# Side-chain swaps in a minibinder against the HicA toxin

Target, the HicA toxin of an alphaproteobacterial toxin-antitoxin system: MDHRHRKVLHALFAHPVSGNINFTSVQHMLTELGADIDNRSGARIGVTLKGHTVVFHHAHKTLPVEEVLQVKKFLTDSGIDPADYPV

Starting minibinder: SRLEELLNDPRTRRILDRALEAMAEKFPDGKASEDEVDTALFYALRRIGGPDFVIPAELFDYAFDQFMAYMKRVRNQ

Predicted complex (target, then binder):
Amino acid sequence: MDHRHRKVLHALFAHPVSGNINFTSVQHMLTELGADIDNRSGARIGVTLKGHTVVFHHAHKTLPVEEVLQVKKFLTDSGIDPADYPV
Amino acid sequence: SRLEELLNDPRTRRILDRALEAMAEKFPDGKASEDEVDTALFYALRRIGGPDFVIPAELFDYAFDQFMAYMKRVRNQ
Repeated sequence: MDHRHRKVLHALFAHPVSGNINFTSVQHMLTELGADIDNRSGARIGVTLKGHTVVFHHAHKTLPVEEVLQVKKFLTDSGIDPADYPV
Repeated sequence: SRLEELLNDPRTRRILDRALEAMAEKFPDGKASEDEVDTALFYALRRIGGPDFVIPAELFDYAFDQFMAYMKRVRNQ
């Protein structure tokens, strides 16, 4: 995974939770992790990673804090550890 | 099925039921576009499920279909 996307991954796990994470950057980072991104109708985004398919909503350029927490949980549930992708 | 597993989970079932109730309150005359339902349903599930509830796509699709059917019934009354 390129260094830019490793930075995005670490930002999702930052303390305190960041409100300045770009949604499109998260999508590209997820794709590098092997996720399939389904941009359905409107703002709904389907994400499939390691056999799990979930939905997020792309209404703004940055993720609201609630979605940052949900993406973080999705990554953790999918076995992704930021320590495996050093910055 | 994955949907059956989700619907049999008590926490997930409670979140779904409360989200559909909130949707019915938001659109009491059954008049909303698909985009309005899609957006409102997503935010209802997120609000009720909380930050540790990642919305499974199968659950979203089921809830969406259930609410579209509900709106059709309300409009036909």

All structures and binding outcomes here were predicted by computation, and none was measured.

## The binding loop and its flanking helices

Step 1 paired P56V with F60K in the binder. Loop residue Pro56 had grazed target Thr53 and Val54, while Phe60 in helix 4 lay against target Arg44 and Val55. The pair was expected to hurt badly. No reliable complex emerged; lysine beside an arginine could be repelled, but either swap might have been responsible.

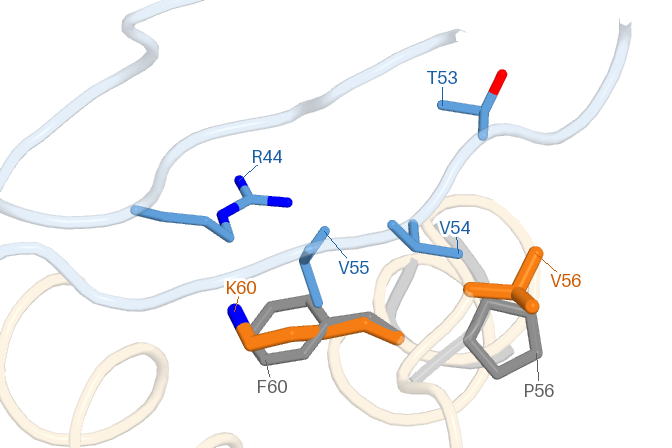
F60K and P56V overlaid on the earlier pose near target Arg44, Thr53, Val54 and Val55, with old side chains gray, new ones orange and target residues blue. These views use one predicted model apiece and draw its polar contacts as dashes; the text counts only contacts that most of the models share.

Step 2 combined Y43E and V54Q. Binder Tyr43 had stacked against and hydrogen-bonded to target His57, and binder Val54 had nestled among target Val54, Phe56, Gln70, Lys73 and Phe74. The swaps were expected to hurt severely, leaving the placement uncertain. Glutamine probably suited that largely nonpolar pocket poorly, though losing the tyrosine ring may also have mattered.

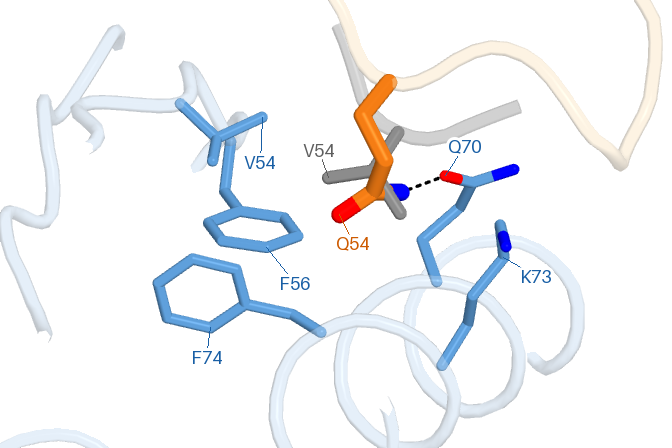
V54Q among target Val54, Phe56, Gln70, Lys73 and Phe74.

In step 3, R46N shortened a helix 3 side chain that had rested on target Glu66 and Gln70. This was expected to make little difference. Asn46 hydrogen-bonded to Gln70, while binder Val54 lost touch with target Phe74. The arginine's charge seemed dispensable, and the starting design remained the current lead.

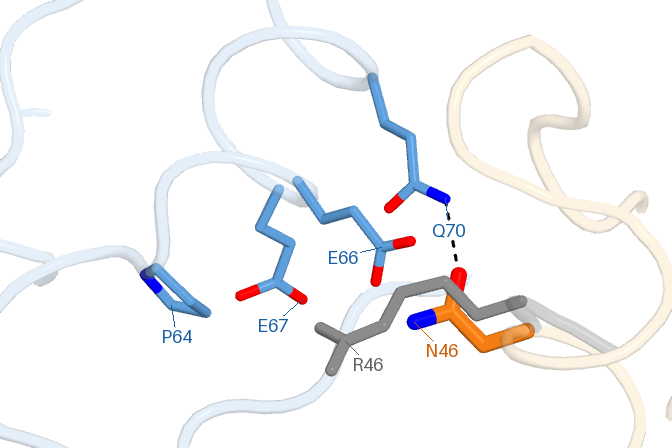
R46N near target Pro64, Glu66, Glu67 and Gln70.

Step 4 made F53Q in the loop, where binder Phe53 had hydrogen-bonded to target Gln70 through its backbone. The swap was expected to hurt greatly, and the binder had no dependable pose. Glutamine could offer the same backbone bond, so the ring may have been supporting the loop's shape.

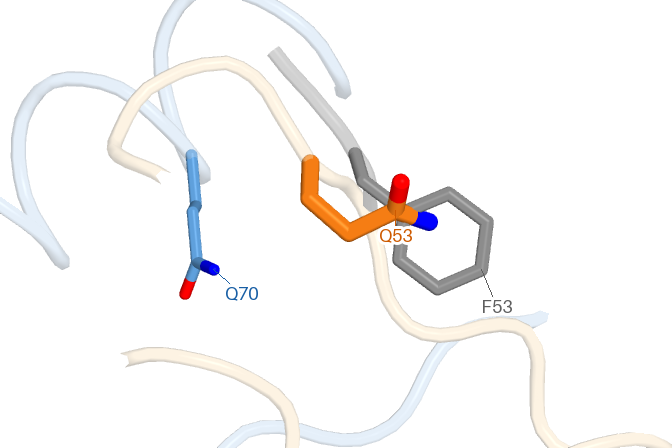
F53Q beside target Gln70.

D52E, in step 5, lengthened a binder aspartate that had only brushed target Lys73. It was expected to be about neutral and was not kept. Glutamate made the same marginal contact, consistent with an unchanged charge at the interface's edge.

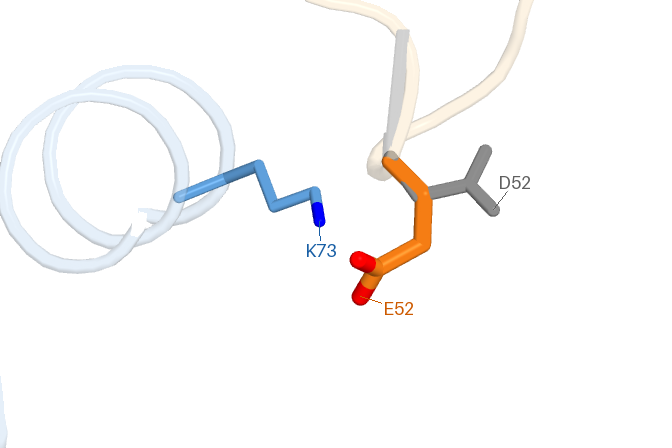
D52E near target Lys73.

Step 6 tried P56V alone, at the proline skimming target Thr53 and Val54. Even singly it was expected to hurt badly, with no convincing complex. Such light contacts suggested that proline mattered by constraining the loop's backbone. This swap was also enough to account for step 1, leaving F60K unjudged.

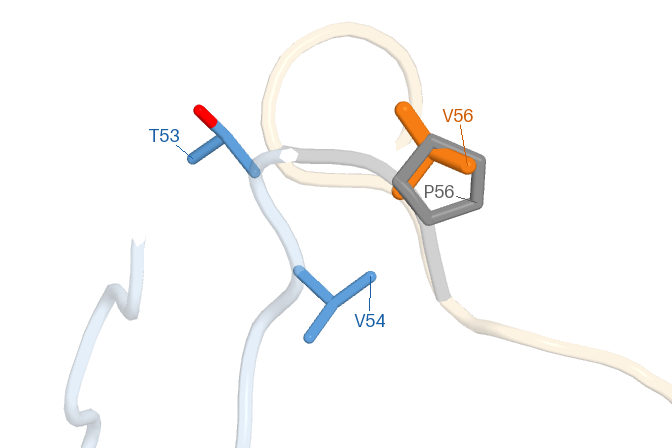
P56V beside target Thr53 and Val54.

## Helix 4 and the pairing with the target's strand

Step 7 brought D61Y and Y70E into helix 4. Binder Asp61 had formed a salt bridge with target Arg44, whereas binder Tyr70 had no lasting target contact. Together they were expected to help, and the variant became the current lead. Tyr61 hydrogen-bonded to Arg44 and Glu70 made no steady contact; binder Ala57 gained packing on target Val54, and binder Val54 lost target Phe74. An aromatic ring can suit arginine's flat, charged end, but neither swap could be credited alone.

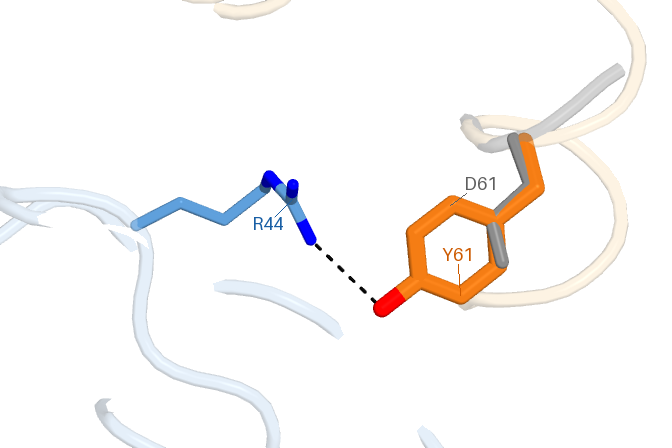
D61Y beside target Arg44.

Step 8 introduced I55H. Binder Ile55 had packed on target Val55 and shared a backbone hydrogen bond with it, like a neighbouring strand. Against the current lead, this was expected to hurt considerably. No trustworthy pose remained, perhaps because histidine fitted poorly in these surroundings.

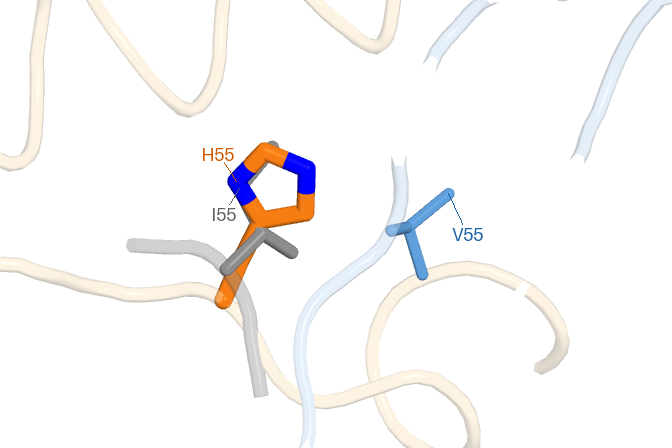
I55H next to target Val55.

In step 9, V54Q and P56D replaced the binder valine in the pocket by target Phe56 and the proline grazing target Thr53 and Val54. The combination was expected to hurt heavily, and the complex was unresolved. It plausibly cost both nonpolar burial and loop rigidity, in unknown proportions.

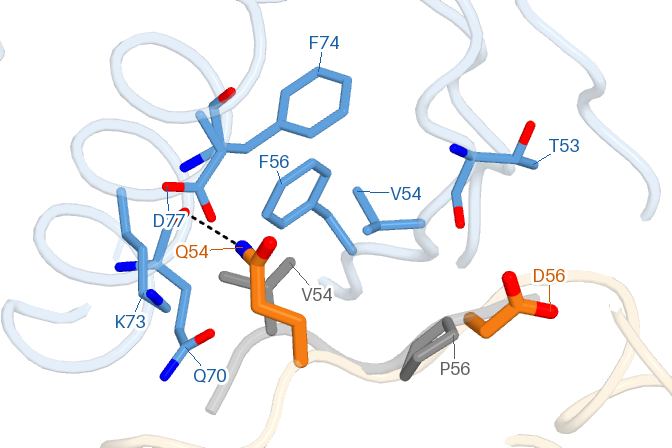
V54Q and P56D near target Thr53, Val54, Phe56, Gln70, Lys73, Phe74 and Asp77.

Step 10 exchanged the isoleucine paired with target Val55 for its isomer, through I55L. The swap was expected to hurt badly, with no secure placement. Hydrophobicity alone was apparently insufficient; isoleucine's branching near the backbone may have helped hold the loop extended in this design.

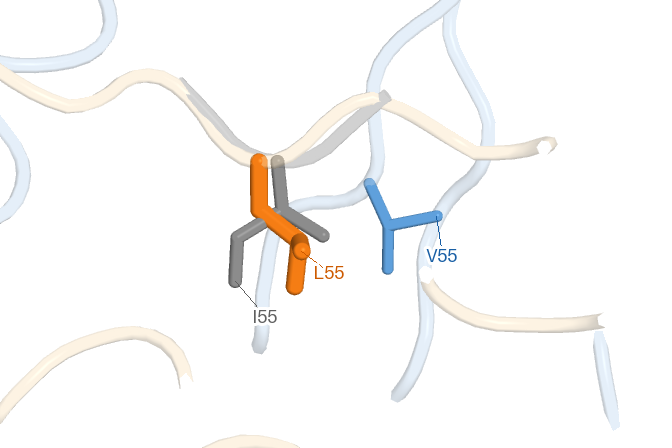
I55L next to target Val55.

F64L, in step 11, altered a helix 4 residue without a steady target contact. It was expected to help and was carried into the current lead. Leu64 likewise stayed clear of the target, but binder Asp52 now packed on target Lys73. The benefit may have come indirectly, through the binder's internal packing.

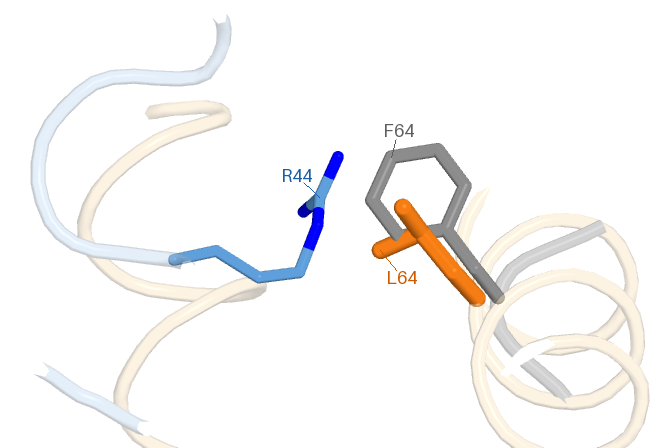
F64L with target Arg44 nearby.

Step 12 applied I55H to this updated lead, again replacing the isoleucine against target Val55. It was expected to hurt greatly. The pose was once more unreliable, so Leu64 had evidently not made the histidine acceptable.

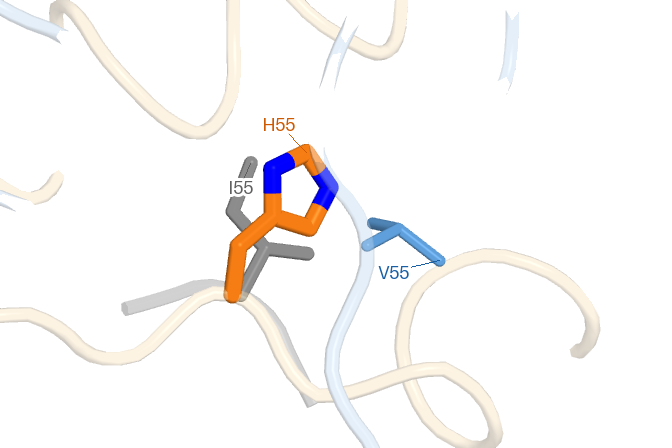
I55H overlaid on the earlier pose beside target Val55.

## Helix 3 and the interface's surroundings

Step 13 combined T12P, R46L and I55H. Binder Thr12 in helix 2 had no stable target contact, Arg46 now rested on target Gln70, and Ile55 paired with target Val55. The set was expected to help, and all three swaps entered the current lead. His55 kept the backbone bond and added a hydrogen bond to Gln70, Leu46 packed on target Glu66 and Gln70, and Pro12 stayed off the target. Binder Thr39, Phe42 and Pro51 gained contacts with target His57, Glu67 and Glu66, respectively. Binder Tyr43 lost its hydrogen bond to His57, and binder Asp52 and Ala57 lost their packing on target Lys73 and Val54. Given histidine's earlier results, its fit probably depended on a companion swap. Leu46 may have made room around Gln70, although no variant separated its effect from that of Pro12.

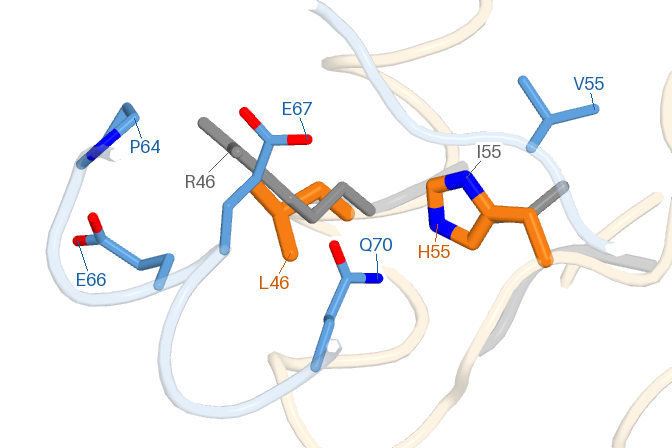
I55H and R46L near target Val55, Pro64, Glu66, Glu67 and Gln70.

Step 14 made Y43R and H55D. Binder Tyr43 had leaned on target His57, while His55 bonded to target Val55 and Gln70. This pair was expected to hurt severely, yielding no credible complex. The shorter aspartate might have missed Gln70, and arginine might have replaced the ring poorly; the effects were not separated.

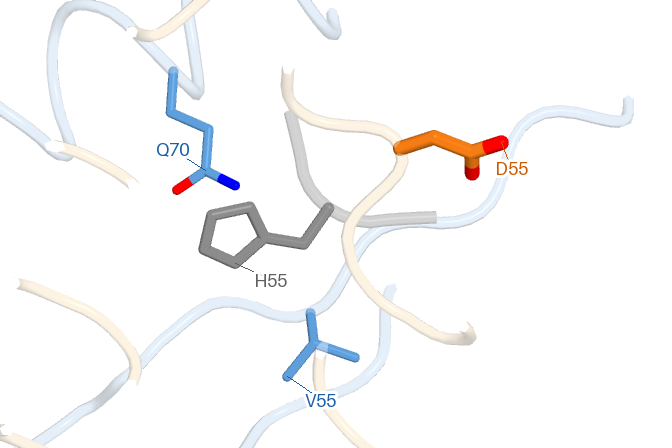
H55D near target Val55 and Gln70.

In step 15, F42E replaced a binder ring lying across target Val55, Phe56, His57 and Glu67. The swap was expected to hurt badly, and no clear pose formed. Glutamate probably gave up broad nonpolar packing while bringing a like charge toward Glu67.

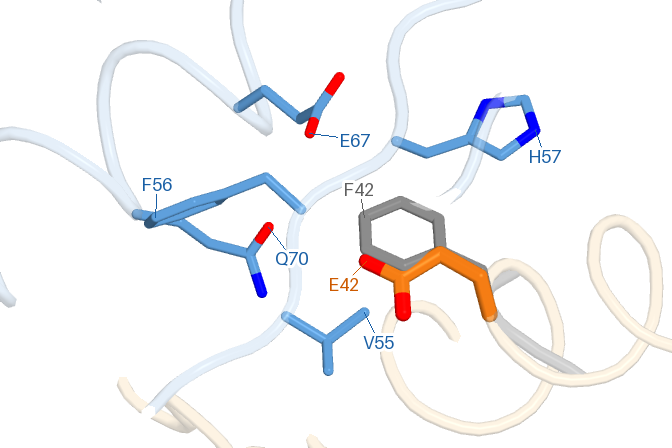
F42E overlaid on the earlier pose by target Val55, Phe56, His57, Glu67 and Gln70.

Step 16 joined D35F, F42L and Y61R. Binder Asp35 had grazed target Gly42, Phe42 covered the patch around target Phe56, and Tyr61 by now packed on target Arg44. The trio was expected to hurt substantially, with the binder's position left in doubt. Leucine may have underfilled the patch, or Arg61 may have repelled Arg44, but no single cause was established.

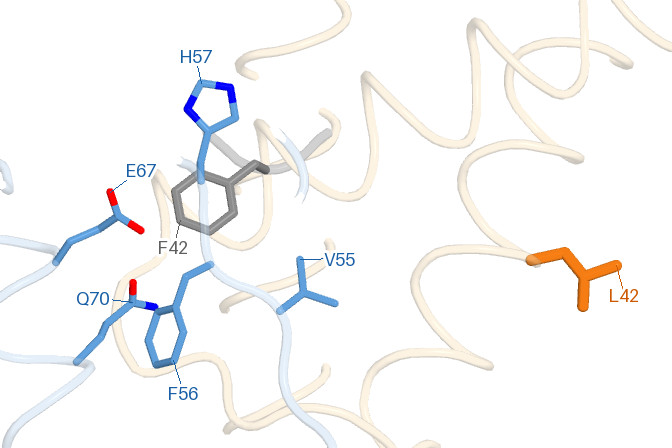
F42L overlaid on the earlier pose by target Val55, Phe56, His57, Glu67 and Gln70.

E34K, in step 17, reversed the charge of a helix 3 residue with no persistent target contact. It was expected to help and joined the current lead. Lys34 also stayed off the target, so the contacts did not explain the gain.

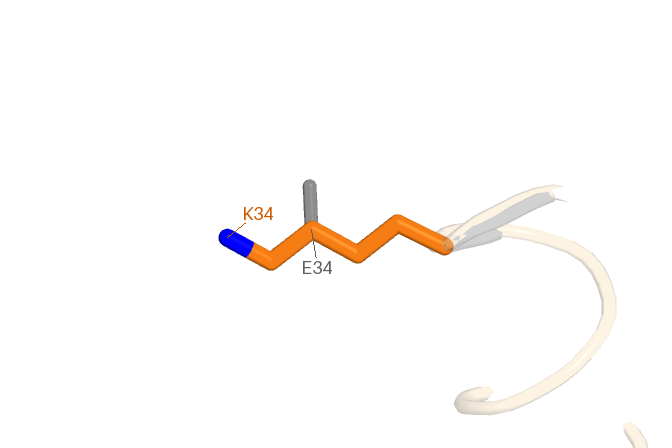
E34K, with no target residue close enough to be drawn.

Step 18 placed R2P in helix 1. Binder Arg2 had hydrogen-bonded to the backbone of target Gly51 in the starting design, but no longer made steady contact. The swap was expected to hurt greatly and was dropped. No reliable complex was modelled; proline might have disturbed the helix's start, though the contacts offered no explanation.

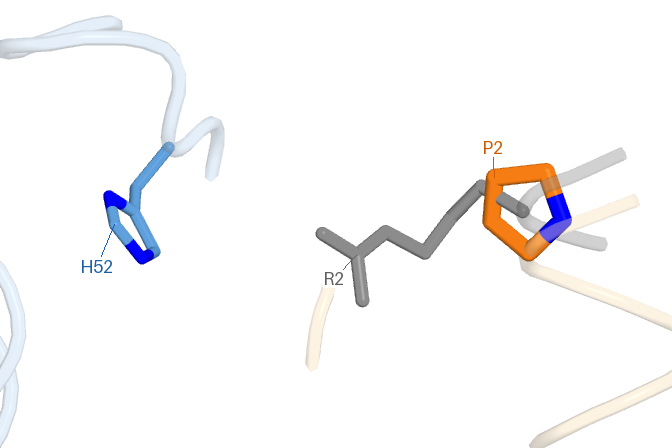
R2P near target His52.

## The interface as a whole

The best design came from step 17 and carried T12P, E34K, R46L, I55H, D61Y, F64L and Y70E. It was predicted to bind far better than the starting design, with a confidently modelled interface.

Its sequence: SRLEELLNDPRPRRILDRALEAMAEKFPDGKASKDEVDTALFYALLRIGGPDFVHPAELFYYALDQFMAEMKRVRNQ

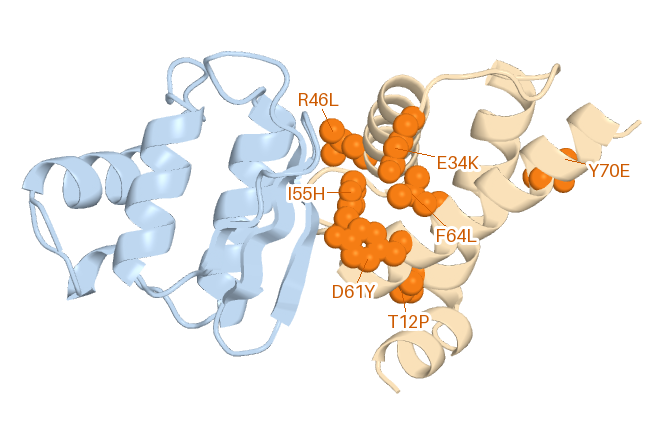
The whole final complex, with the target pale blue, the binder pale orange and side chains that differ from the start as orange spheres.

The predictions favored a binder that paired with the target's strand, with backbone bonds from binder positions 55 and 57 to target Val55 and Thr53. Around that pairing, they favored Phe53 and Pro56, probably for loop shape, and nonpolar Val54 in the pocket lined by target Phe56 and Phe74. Position 55 depended on context: isoleucine served beside Arg46, while histidine, bonding to target Gln70, served only alongside Leu46 and Pro12.

On helix 3, the favored binder residues were aromatic Phe42 across target Val55 to His57, Tyr43 against His57, and Leu46 against target Glu66 and Gln70, where a positive charge seemed unnecessary. Target Arg44 was met by a salt bridge from binder Asp38 and the rings of Phe60 and Tyr61.

The predictions argued against an acid at binder position 42, glutamine at 53, leucine at 55, valine at 56 and proline at 2. Glutamine at 54, charges at 43 and positive residues facing target Arg44 also looked unfavorable, though each was tested only with other swaps.